The starting design was a helical minibinder of 80 residues, modelled with its second and third helices lying across the strands and loops of a glyoxalase from a Chloroflexaceae bacterium. The target sequence may represent just one domain of that enzyme.

Target: MFNRITHTTVVVSDQDEALSFYVDKLGFEKHSDAPMGPKERWVTVNIPGDDLELVLMAPDWYTEDQEVIAYRKQLIGRNSVVVAVDDCRAAYETLRERGVLFAYEPTERDYGIEAVAKDPFGNDIVIIQARALA

Starting design: KKKISREEFYREFIRRMRQVFEKYFGPDGDFPELDDEQGDLGEMMMTLAAIGSDLLGEDAFEEYPADLGQAYHEFMDEFQ

Backbone model:
């Protein structure tokens, strides 16, 4: 059966802005940035030490069909990813100083400490410091 | 621009993508099963690019995705 998720797609309106945010602000690694045509770029990022790649996809990826492009543009800002951290409050302070906007500051939950950042496109980045088991 | 059936269009597209794939992974490589009748070409390109990351092992290279893209645009220039 399944082993792991290898790739997931986030539609972005600007791949350079997405790269700058995920790499320079969030500390992800750039995995790929390869030209694949006059407008197509294969752009992926991953958390250091993790194999899962986020594909930062332009809405016009290999299509001129305006209905397809319009549909993909409606997906922009509709993604939510959940990431684990060792120290949510420290991560929040670091990211806030880098200019990352937050929908929620670090908040105590039954499952740990949670904050929610926003990427430039309106996607949620849910940051969770898991509660240690007693 | 050449006129061909939808089936010939997809068959020829997939044949060209397989040639690029086999250049990097050999003729016995696990070329993915693509919808050769009604598939979305952009989704096929994403699948092929993604597989390159896993099969090449270390660095995501510009050469394989670039060759995929060149084959796509050459094909589209000939048949669209």
């Amino acid at each position: 059966m399944f082993n792991r998720i290898t790739h997931t797609t986030v539609v972005v309106s600007d791949q350079d802005e997405a790269l700058s945010f995920y790499v320079d602000k969030l500390g992800f690694e750039k995995h790929s940035d390869a030209p694949m045509g006059p407008k197509e770029r294969w752009v992926t990022v991953n958390i250091p030490g993790d194999d899962l790649e986020l594909v930062l996809m332009a809405p016009d990826w290999y299509t001129e069909d305006q209905e397809v492009i319009a549909y993909r543009k409606q997906l922009i800002g509709r993604n939510s990813v959940v990431v684990a951290v060792d120290d949510c409050r420290a991560a929040y302070e670091t990211l806030r100083e880098r200019g990352v906007l937050f929908a929620y500051e670090p908040t105590e939950r039954d499952y740990g400490i949670e904050a929610v950042a926003k990427d430039p496109f309106g996607n949620d980045i849910v940051i969770i410091q898991a509660r240690a088991l007693a | 621009k050449k006129k061909i059936s939808r089936e010939e269009f997809y068959r020829e597209f997939i044949r060209r993508m397989r040639q690029v794939f086999e250049k990097y992974f050999g003729p016995d490589g696990d070329f993915p099963e693509l919808d050769d009748e009604q598939g979305d070409l952009g989704e096929m390109m994403m699948t092929l690019a993604a597989i390159g990351s896993d099969l090449l092992g270390e660095d995501a290279f510009e050469e394989y995705p670039a060759d995929l893209g060149q084959a796509y645009h050459e094909f589209m220039d000939e048949f669209q």

On the binder's second helix, M46, A49 and A50 gathered around the target's W42, while G42 and M45 met the target's W61 and Y62. On the third helix, binder P65 and L68 lay against target M36, binder Y72 against target Y62, and binder H73 against target P38 and E40. Every structure and every change in binding described here was predicted by computation, and none was measured. Each variant was built on the current lead, initially the starting design, and compared with it.

The first variant combined A49Y with Y72D. In the binder, A49 had rested against target M36 and W42, and Y72 against target Y62. The pair was computed to be strongly unfavorable, and the variant could not be placed reliably on the target. Tyrosine may have been too large for the alanine's space, and aspartate gave up an aromatic contact, but either swap could have been responsible.

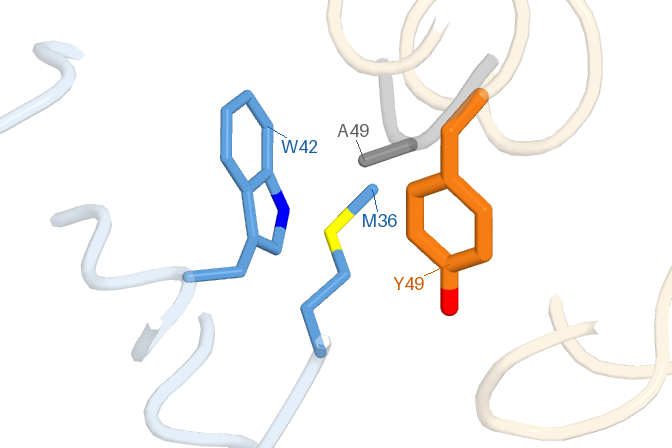
A49Y is shown with target M36 and W42, with the old side chain in gray, the new one in orange and the target's residues in blue. Each close-up shows one of several predicted models, with close polar atoms joined by dashes; the text goes by what most predictions agree on, which may be fewer bonds.

Next came M45F with Y72N, changing two binder residues that both leaned on target Y62. This variant was far inferior by the score, and its position on the target was uncertain. Replacing a flexible methionine with a rigid ring while shrinking the tyrosine may have disturbed the fit around Y62 from both sides.

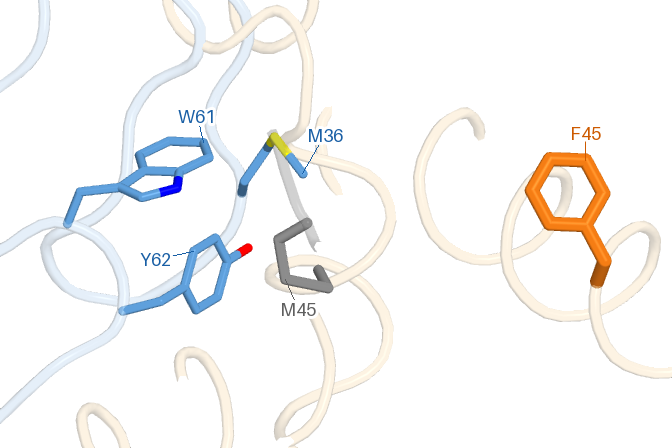
M45F is laid onto the earlier design's pose, beside target M36, W61 and Y62.

M45Y was then paired with P65L. The binder's methionine had touched target Y62, and its proline target A34 and M36. The computed effect was very unfavorable, with no trustworthy arrangement of the two chains. Both swaps added bulk at existing contacts, so crowding was plausible, though it could not be traced to either one.

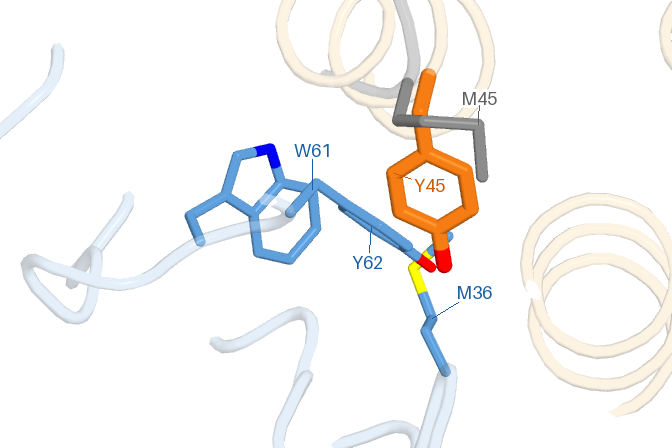
M45Y is superimposed on the earlier pose, with target M36, W61 and Y62.

Another variant joined M45Y to A60N, altering the binder's methionine beside target Y62 and an alanine that had no consistent contact with the target. By the score it was greatly inferior, and no dependable binding mode emerged. Suspicion fell on the tyrosine, which was shared with the previous variant, although asparagine also suits a helix less well than alanine does.

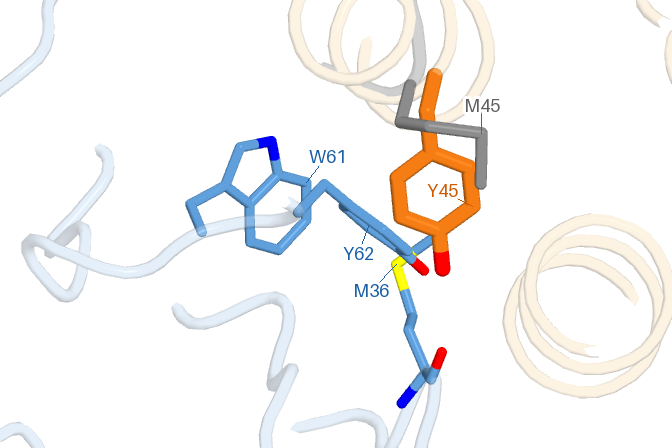
Target M36, W61 and Y62 surround M45Y, drawn in the earlier design's pose.

H73Y was tried alone. The binder's histidine had lain against target P38 and formed a hydrogen bond with target E40. The swap was computed to be highly unfavorable in this setting, and the model could not settle on a placement. Tyrosine can in principle provide both a ring and a hydrogen bond, so the contacts offered no clear explanation.

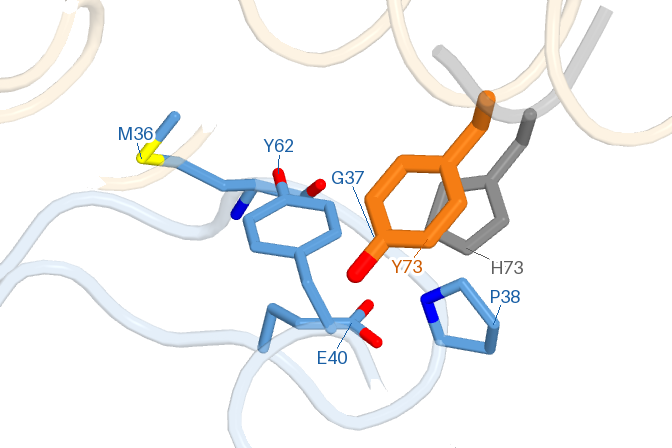
H73Y is overlaid on the earlier pose, near target M36, G37, P38, E40 and Y62.

A60I and Y72K came together, at the binder alanine that lacked a regular target partner and the tyrosine that met target Y62. The result was much inferior by the score, with an unreliable predicted complex. Lysine has a long hydrocarbon stem but no flat face to offer Y62, which may have mattered. The isoleucine's share was unknown.

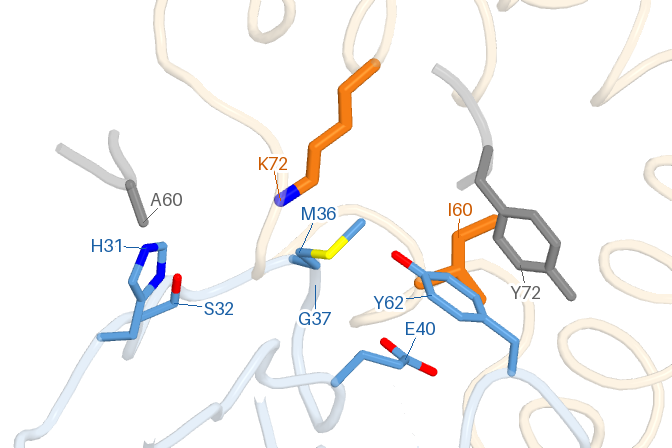
Y72K and A60I are placed in the earlier pose, with target H31, S32, M36, G37, E40 and Y62.

The same binder positions, one without a lasting contact and the other against target Y62, then received A60F and Y72H. This combination was computed to be heavily unfavorable, and its docking remained in doubt. Histidine kept a ring, but a smaller and more polar one, while phenylalanine added bulk where no contact had called for it. Either might have upset the fit.

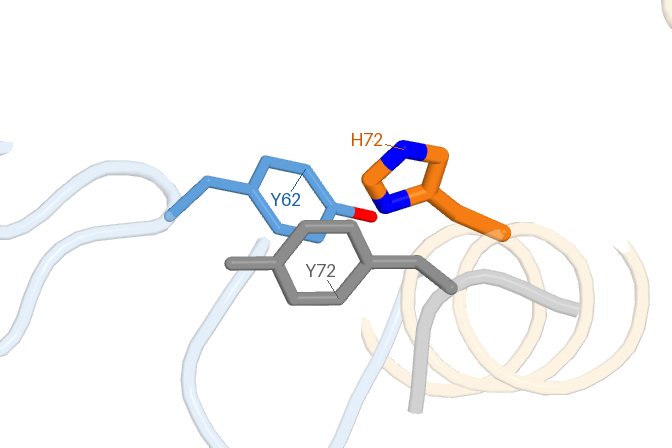
Y72H is seen beside target Y62, laid onto the earlier design's pose.

S53Y was combined with G69V. The binder's serine had only grazed target H7, H31, S32, W42 and E53, and its glycine had brushed target M36 and Y62. The variant proved far inferior by the score and had no credible placement. Light contact need not mean spare room, and these small residues may have been what let the helices approach closely.

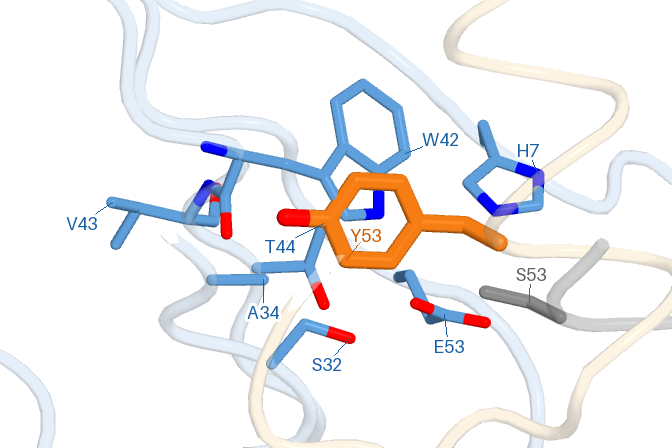
S53Y is superimposed on the earlier pose, among target H7, S32, A34, W42, V43, T44 and E53.

S53T, by itself, added a methyl group to that binder serine at the edge of target H7, H31, S32, W42 and E53. The computation found it strongly unfavorable and gave no firm picture of the complex. Threonine branches right next to the backbone, which may have been awkward in this helix and this polar site, though no contacts were available to confirm that.

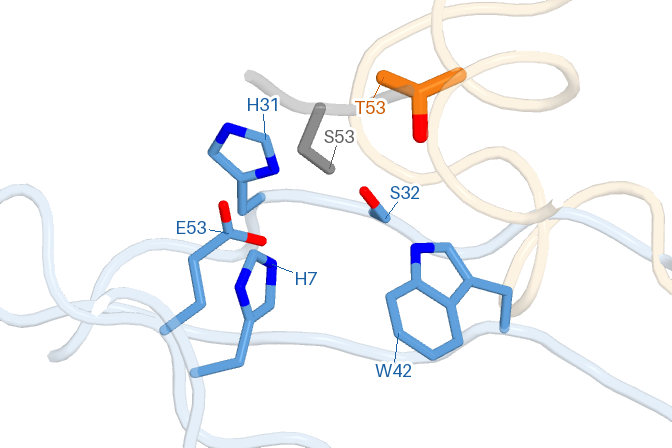
S53T is drawn in the earlier pose with target H7, H31, S32, W42 and E53.

M45F was next paired with E62A. Binder M45 had contacted target Y62, whereas binder E62 had just skimmed target D33 and A34. By the score the pair was vastly inferior, and its orientation on the target was unresolved. Every variant with a ring at binder position 45 had now fared badly, suggesting a need for methionine's flexibility, although each had carried a second swap.

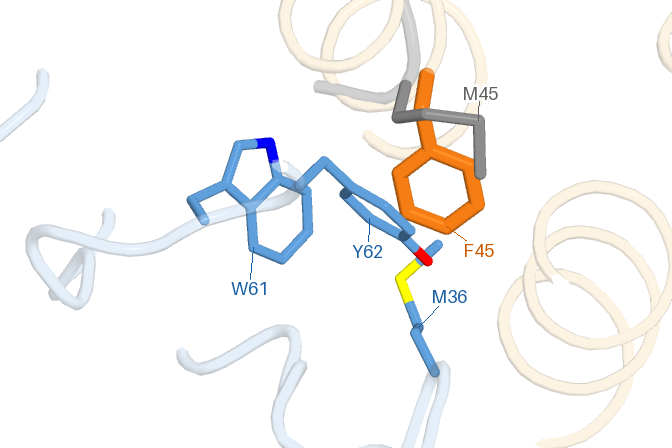
M45F is overlaid on the earlier pose, next to target M36, W61 and Y62.

P65V changed only the binder proline that sat against target A34 and M36. It was computed to be favorable, and this variant became the current lead. Valine kept the contact with M36, though not with A34. Elsewhere, binder M45 reached target M36 and binder F61 reached target W42. A compact hydrophobic residue without proline's backbone constraint probably let the helices settle more snugly. In this lead, binder Y72 also hydrogen bonded to the backbone of target Y62, and binder S53 to target E53.

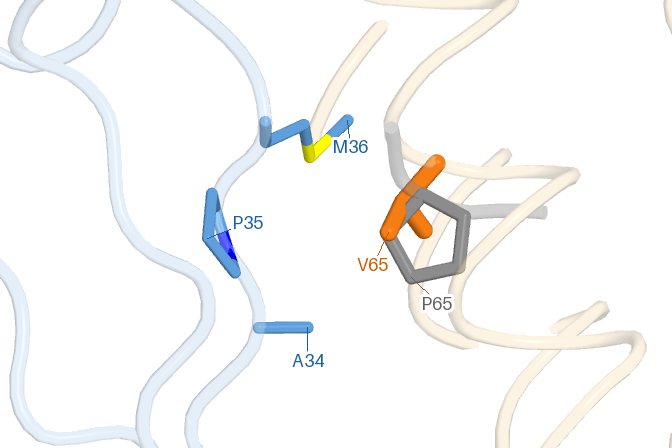
P65V is shown with target A34, P35 and M36.

G42S gave a side chain to the binder glycine whose backbone hydrogen bonded to target W61. The computed effect was essentially neutral, so the swap was not kept. Serine preserved that bond, added hydrogen bonds to the backbone of W61 and to target R72, and touched target Y62. The new bonds may only have repaid the cost of taking polar groups out of water.

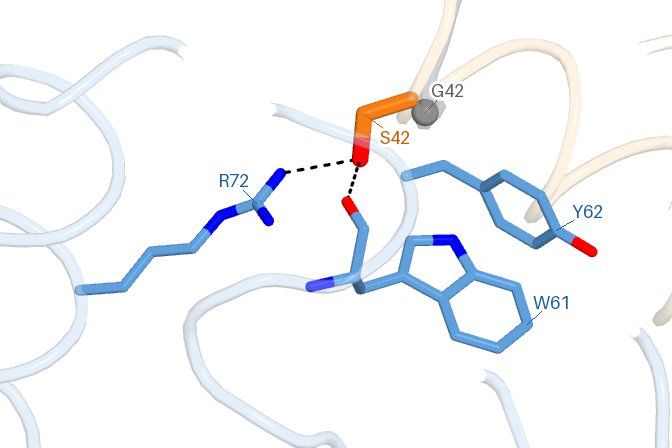
G42S is shown with target W61, Y62 and R72.

V65F and Y72W were introduced together. Binder V65 had touched target M36, and binder Y72 had both rested on target Y62 and bonded to its backbone. This variant was far inferior by the score. Phenylalanine spread across target A34, M36 and W42, and tryptophan still met Y62 but without the hydrogen bond. Binder S53 gained contact with target W42 as binder F61 lost it. The missing bond, or displacement by the larger rings, could have accounted for the decline.

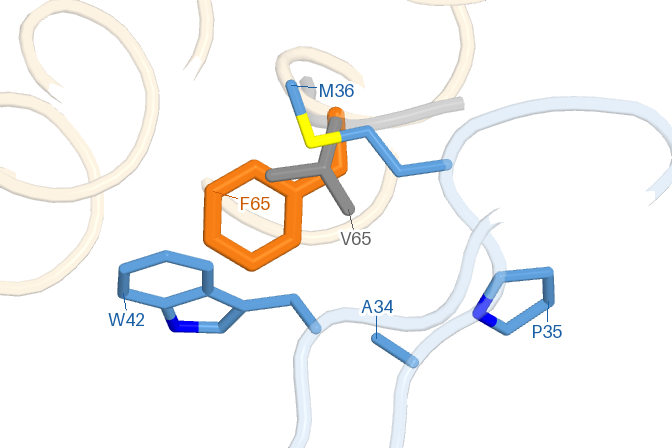
V65F is shown with target A34, P35, M36 and W42.

D54Q removed a negative charge from the binder that had sat close to the like charge of target E53. By the score, the variant was about level with the current lead, which stayed in place. Glutamine hydrogen bonded to target R4 and lay against target T6 and H7, while binder A50 lost touch with target W42. These gains and losses may have cancelled, or the repulsion may have cost little in the first place.

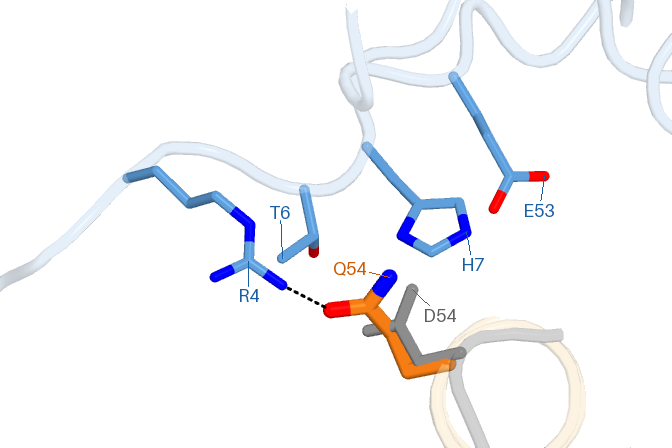
D54Q is shown with target R4, T6, H7 and E53.

G42S was then combined with S53D. Binder G42 had made its backbone bond to target W61, and binder S53 had hydrogen bonded to target E53. The pair was superior by the score, and both swaps joined P65V in the current lead. S42 made the same contacts with target W61, Y62 and R72 as when tried alone. D53 nestled against target H7 and W42 and hydrogen bonded to both, as well as to target H31 and S32. Binder D54 formed a salt bridge with target R4 and no longer lay close to target E53, while binder M45 lost its contact with target M36.

Since G42S alone had been neutral on the same lead, the gain pointed to the aspartate, by itself or together with the serine. Its short carboxylate apparently suited this cluster of hydrogen bond donors well enough to offset the nearby negative charge of target E53.

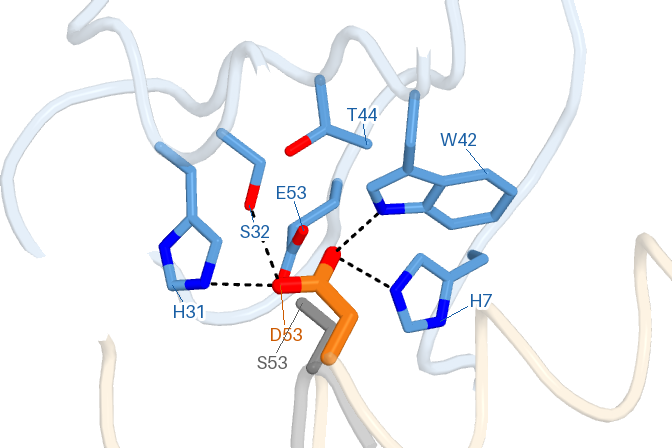
S53D is shown with target H7, H31, S32, W42, T44 and E53.

G69L came with Y72F. The binder's glycine had made only faint contact with target M36 and Y62, while its tyrosine lay on Y62 and bonded to that residue's backbone. The change was computed to be very unfavorable. Leucine met target M36 and G37, and phenylalanine met target P38 and Y62 but had no hydroxyl for the bond. Binder L68 lost target M36, and binder H73 lost both P38 and E40. The leucine may have wedged the third helix away from this loop, though the missing hydroxyl could also have contributed.

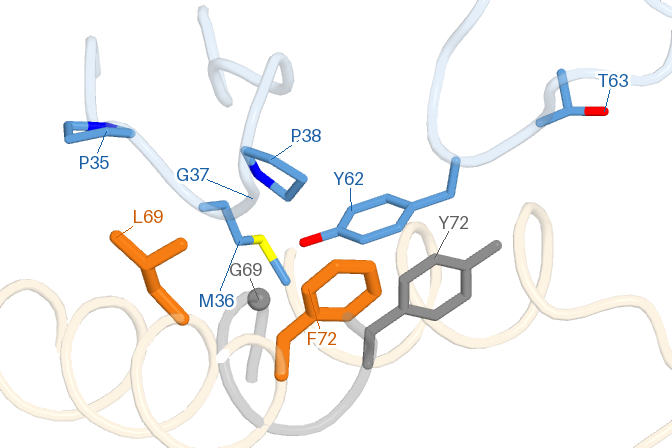
Y72F and G69L are shown with target P35, M36, G37, P38, Y62 and T63.

A49G was paired with H73Y. Binder A49 had rested on target M36 and W42, and binder H73 had touched target P38 and bonded to target E40. Computed to be favorable, the two swaps were carried into the current lead. Glycine kept only slight contact with M36 and W42. Tyrosine retained the bond to E40 and lay against target P38, E40 and Y62. Binder M45 regained target M36, and binder G69 formed a hydrogen bond with M36, backbone to backbone.

H73Y alone had been strongly unfavorable on the starting design, so its effect evidently depended on its surroundings. Removing the methyl group at binder position 49 may have let the target's loop come closer, but the swaps already adopted could equally have prepared the way.

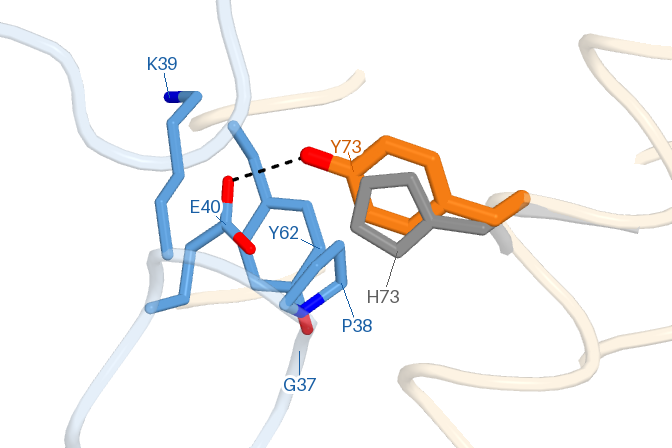
H73Y is shown with target G37, P38, K39, E40 and Y62.

G49L put a branched hydrophobic side chain on the binder glycine that lightly touched target M36 and W42. It was far inferior by the score. Leucine reached target M36, W42 and W61, and binder V65 gained target A34. However, binder S42 exchanged its hydrogen bonds with W61 for simple contact, and binder M45 lost M36. The leucine probably propped the surfaces apart, consistent with the earlier poor showing of the variant containing A49Y.

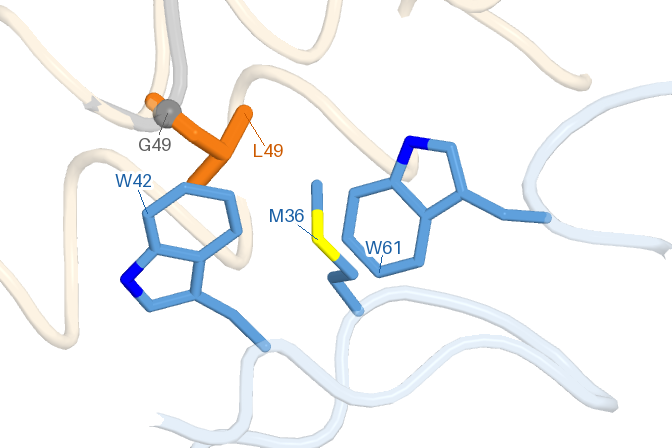
G49L is shown with target M36, W42 and W61.

L68N and Y72W altered the binder leucine that touched target M36 and the tyrosine that lay on target Y62 and bonded to its backbone. The combination was computed to be strongly unfavorable, and no reliable complex was obtained. Asparagine offered a polar group to a greasy methionine, and tryptophan lacked tyrosine's hydroxyl. Either could have weakened the predicted binding.

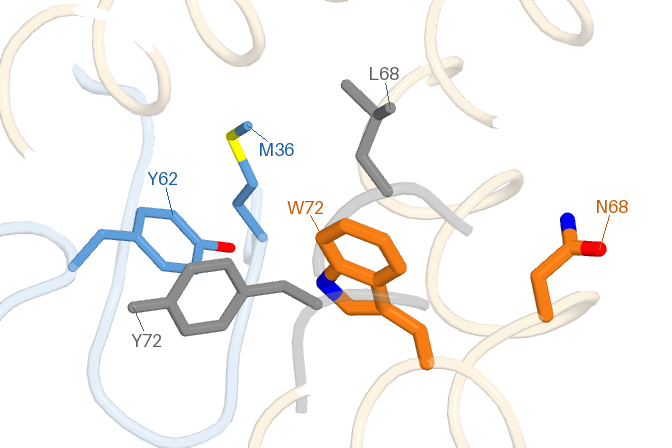
Y72W and L68N are laid onto the earlier pose, beside target M36 and Y62.

The best design overall therefore carried G42S, A49G, S53D, P65V and H73Y. It was far superior to the starting design by the score, and its interface was predicted with confidence.

Final design: KKKISREEFYREFIRRMRQVFEKYFGPDGDFPELDDEQGDLSEMMMTLGAIGDDLLGEDAFEEYVADLGQAYYEFMDEFQ

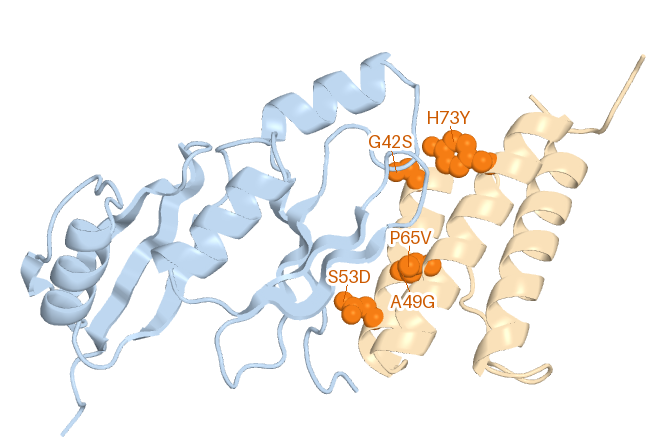
The whole final complex is shown with the target in pale blue, the binder in pale orange and the side chains that differ from the start as orange spheres.

Taken together, the predictions favored a close-fitting hydrophobic center. Binder M46 lay against target T9, W42, V55, M57 and W61, with binder A50 and F61 also meeting W42, although these positions were never varied. Target M36 was surrounded by a flexible methionine at binder position 45, a compact valine at 65 and a leucine at 68. Glycines at binder positions 49 and 69 appeared to allow a close approach.

Around that center, the predictions favored well-placed polar groups. Aspartate at binder position 53 engaged target H7, H31, S32 and W42, and aspartate at 54 paired with target R4, though glutamine had done about as well there in an earlier lead. Serine at 42 bonded to target W61 and R72 but brought no computed gain alone. Tyrosine at 72 offered both a ring and a hydrogen bond to target Y62, and tyrosine at 73 spanned target P38, E40 and Y62, though it was favored only in the company of the other adopted swaps.

The predictions argued most directly against leucine at binder position 49 and threonine at 53. With less certainty, because those swaps came in pairs, they also disfavored rings at 45, 49 or 53, anything larger than valine at 65, added bulk at 69, a polar residue at 68 and any replacement of the tyrosine at 72. On this target, extra contacts did not reliably improve predicted binding, and the favored side chains were those that fitted while leaving their neighbors' hydrogen bonds intact.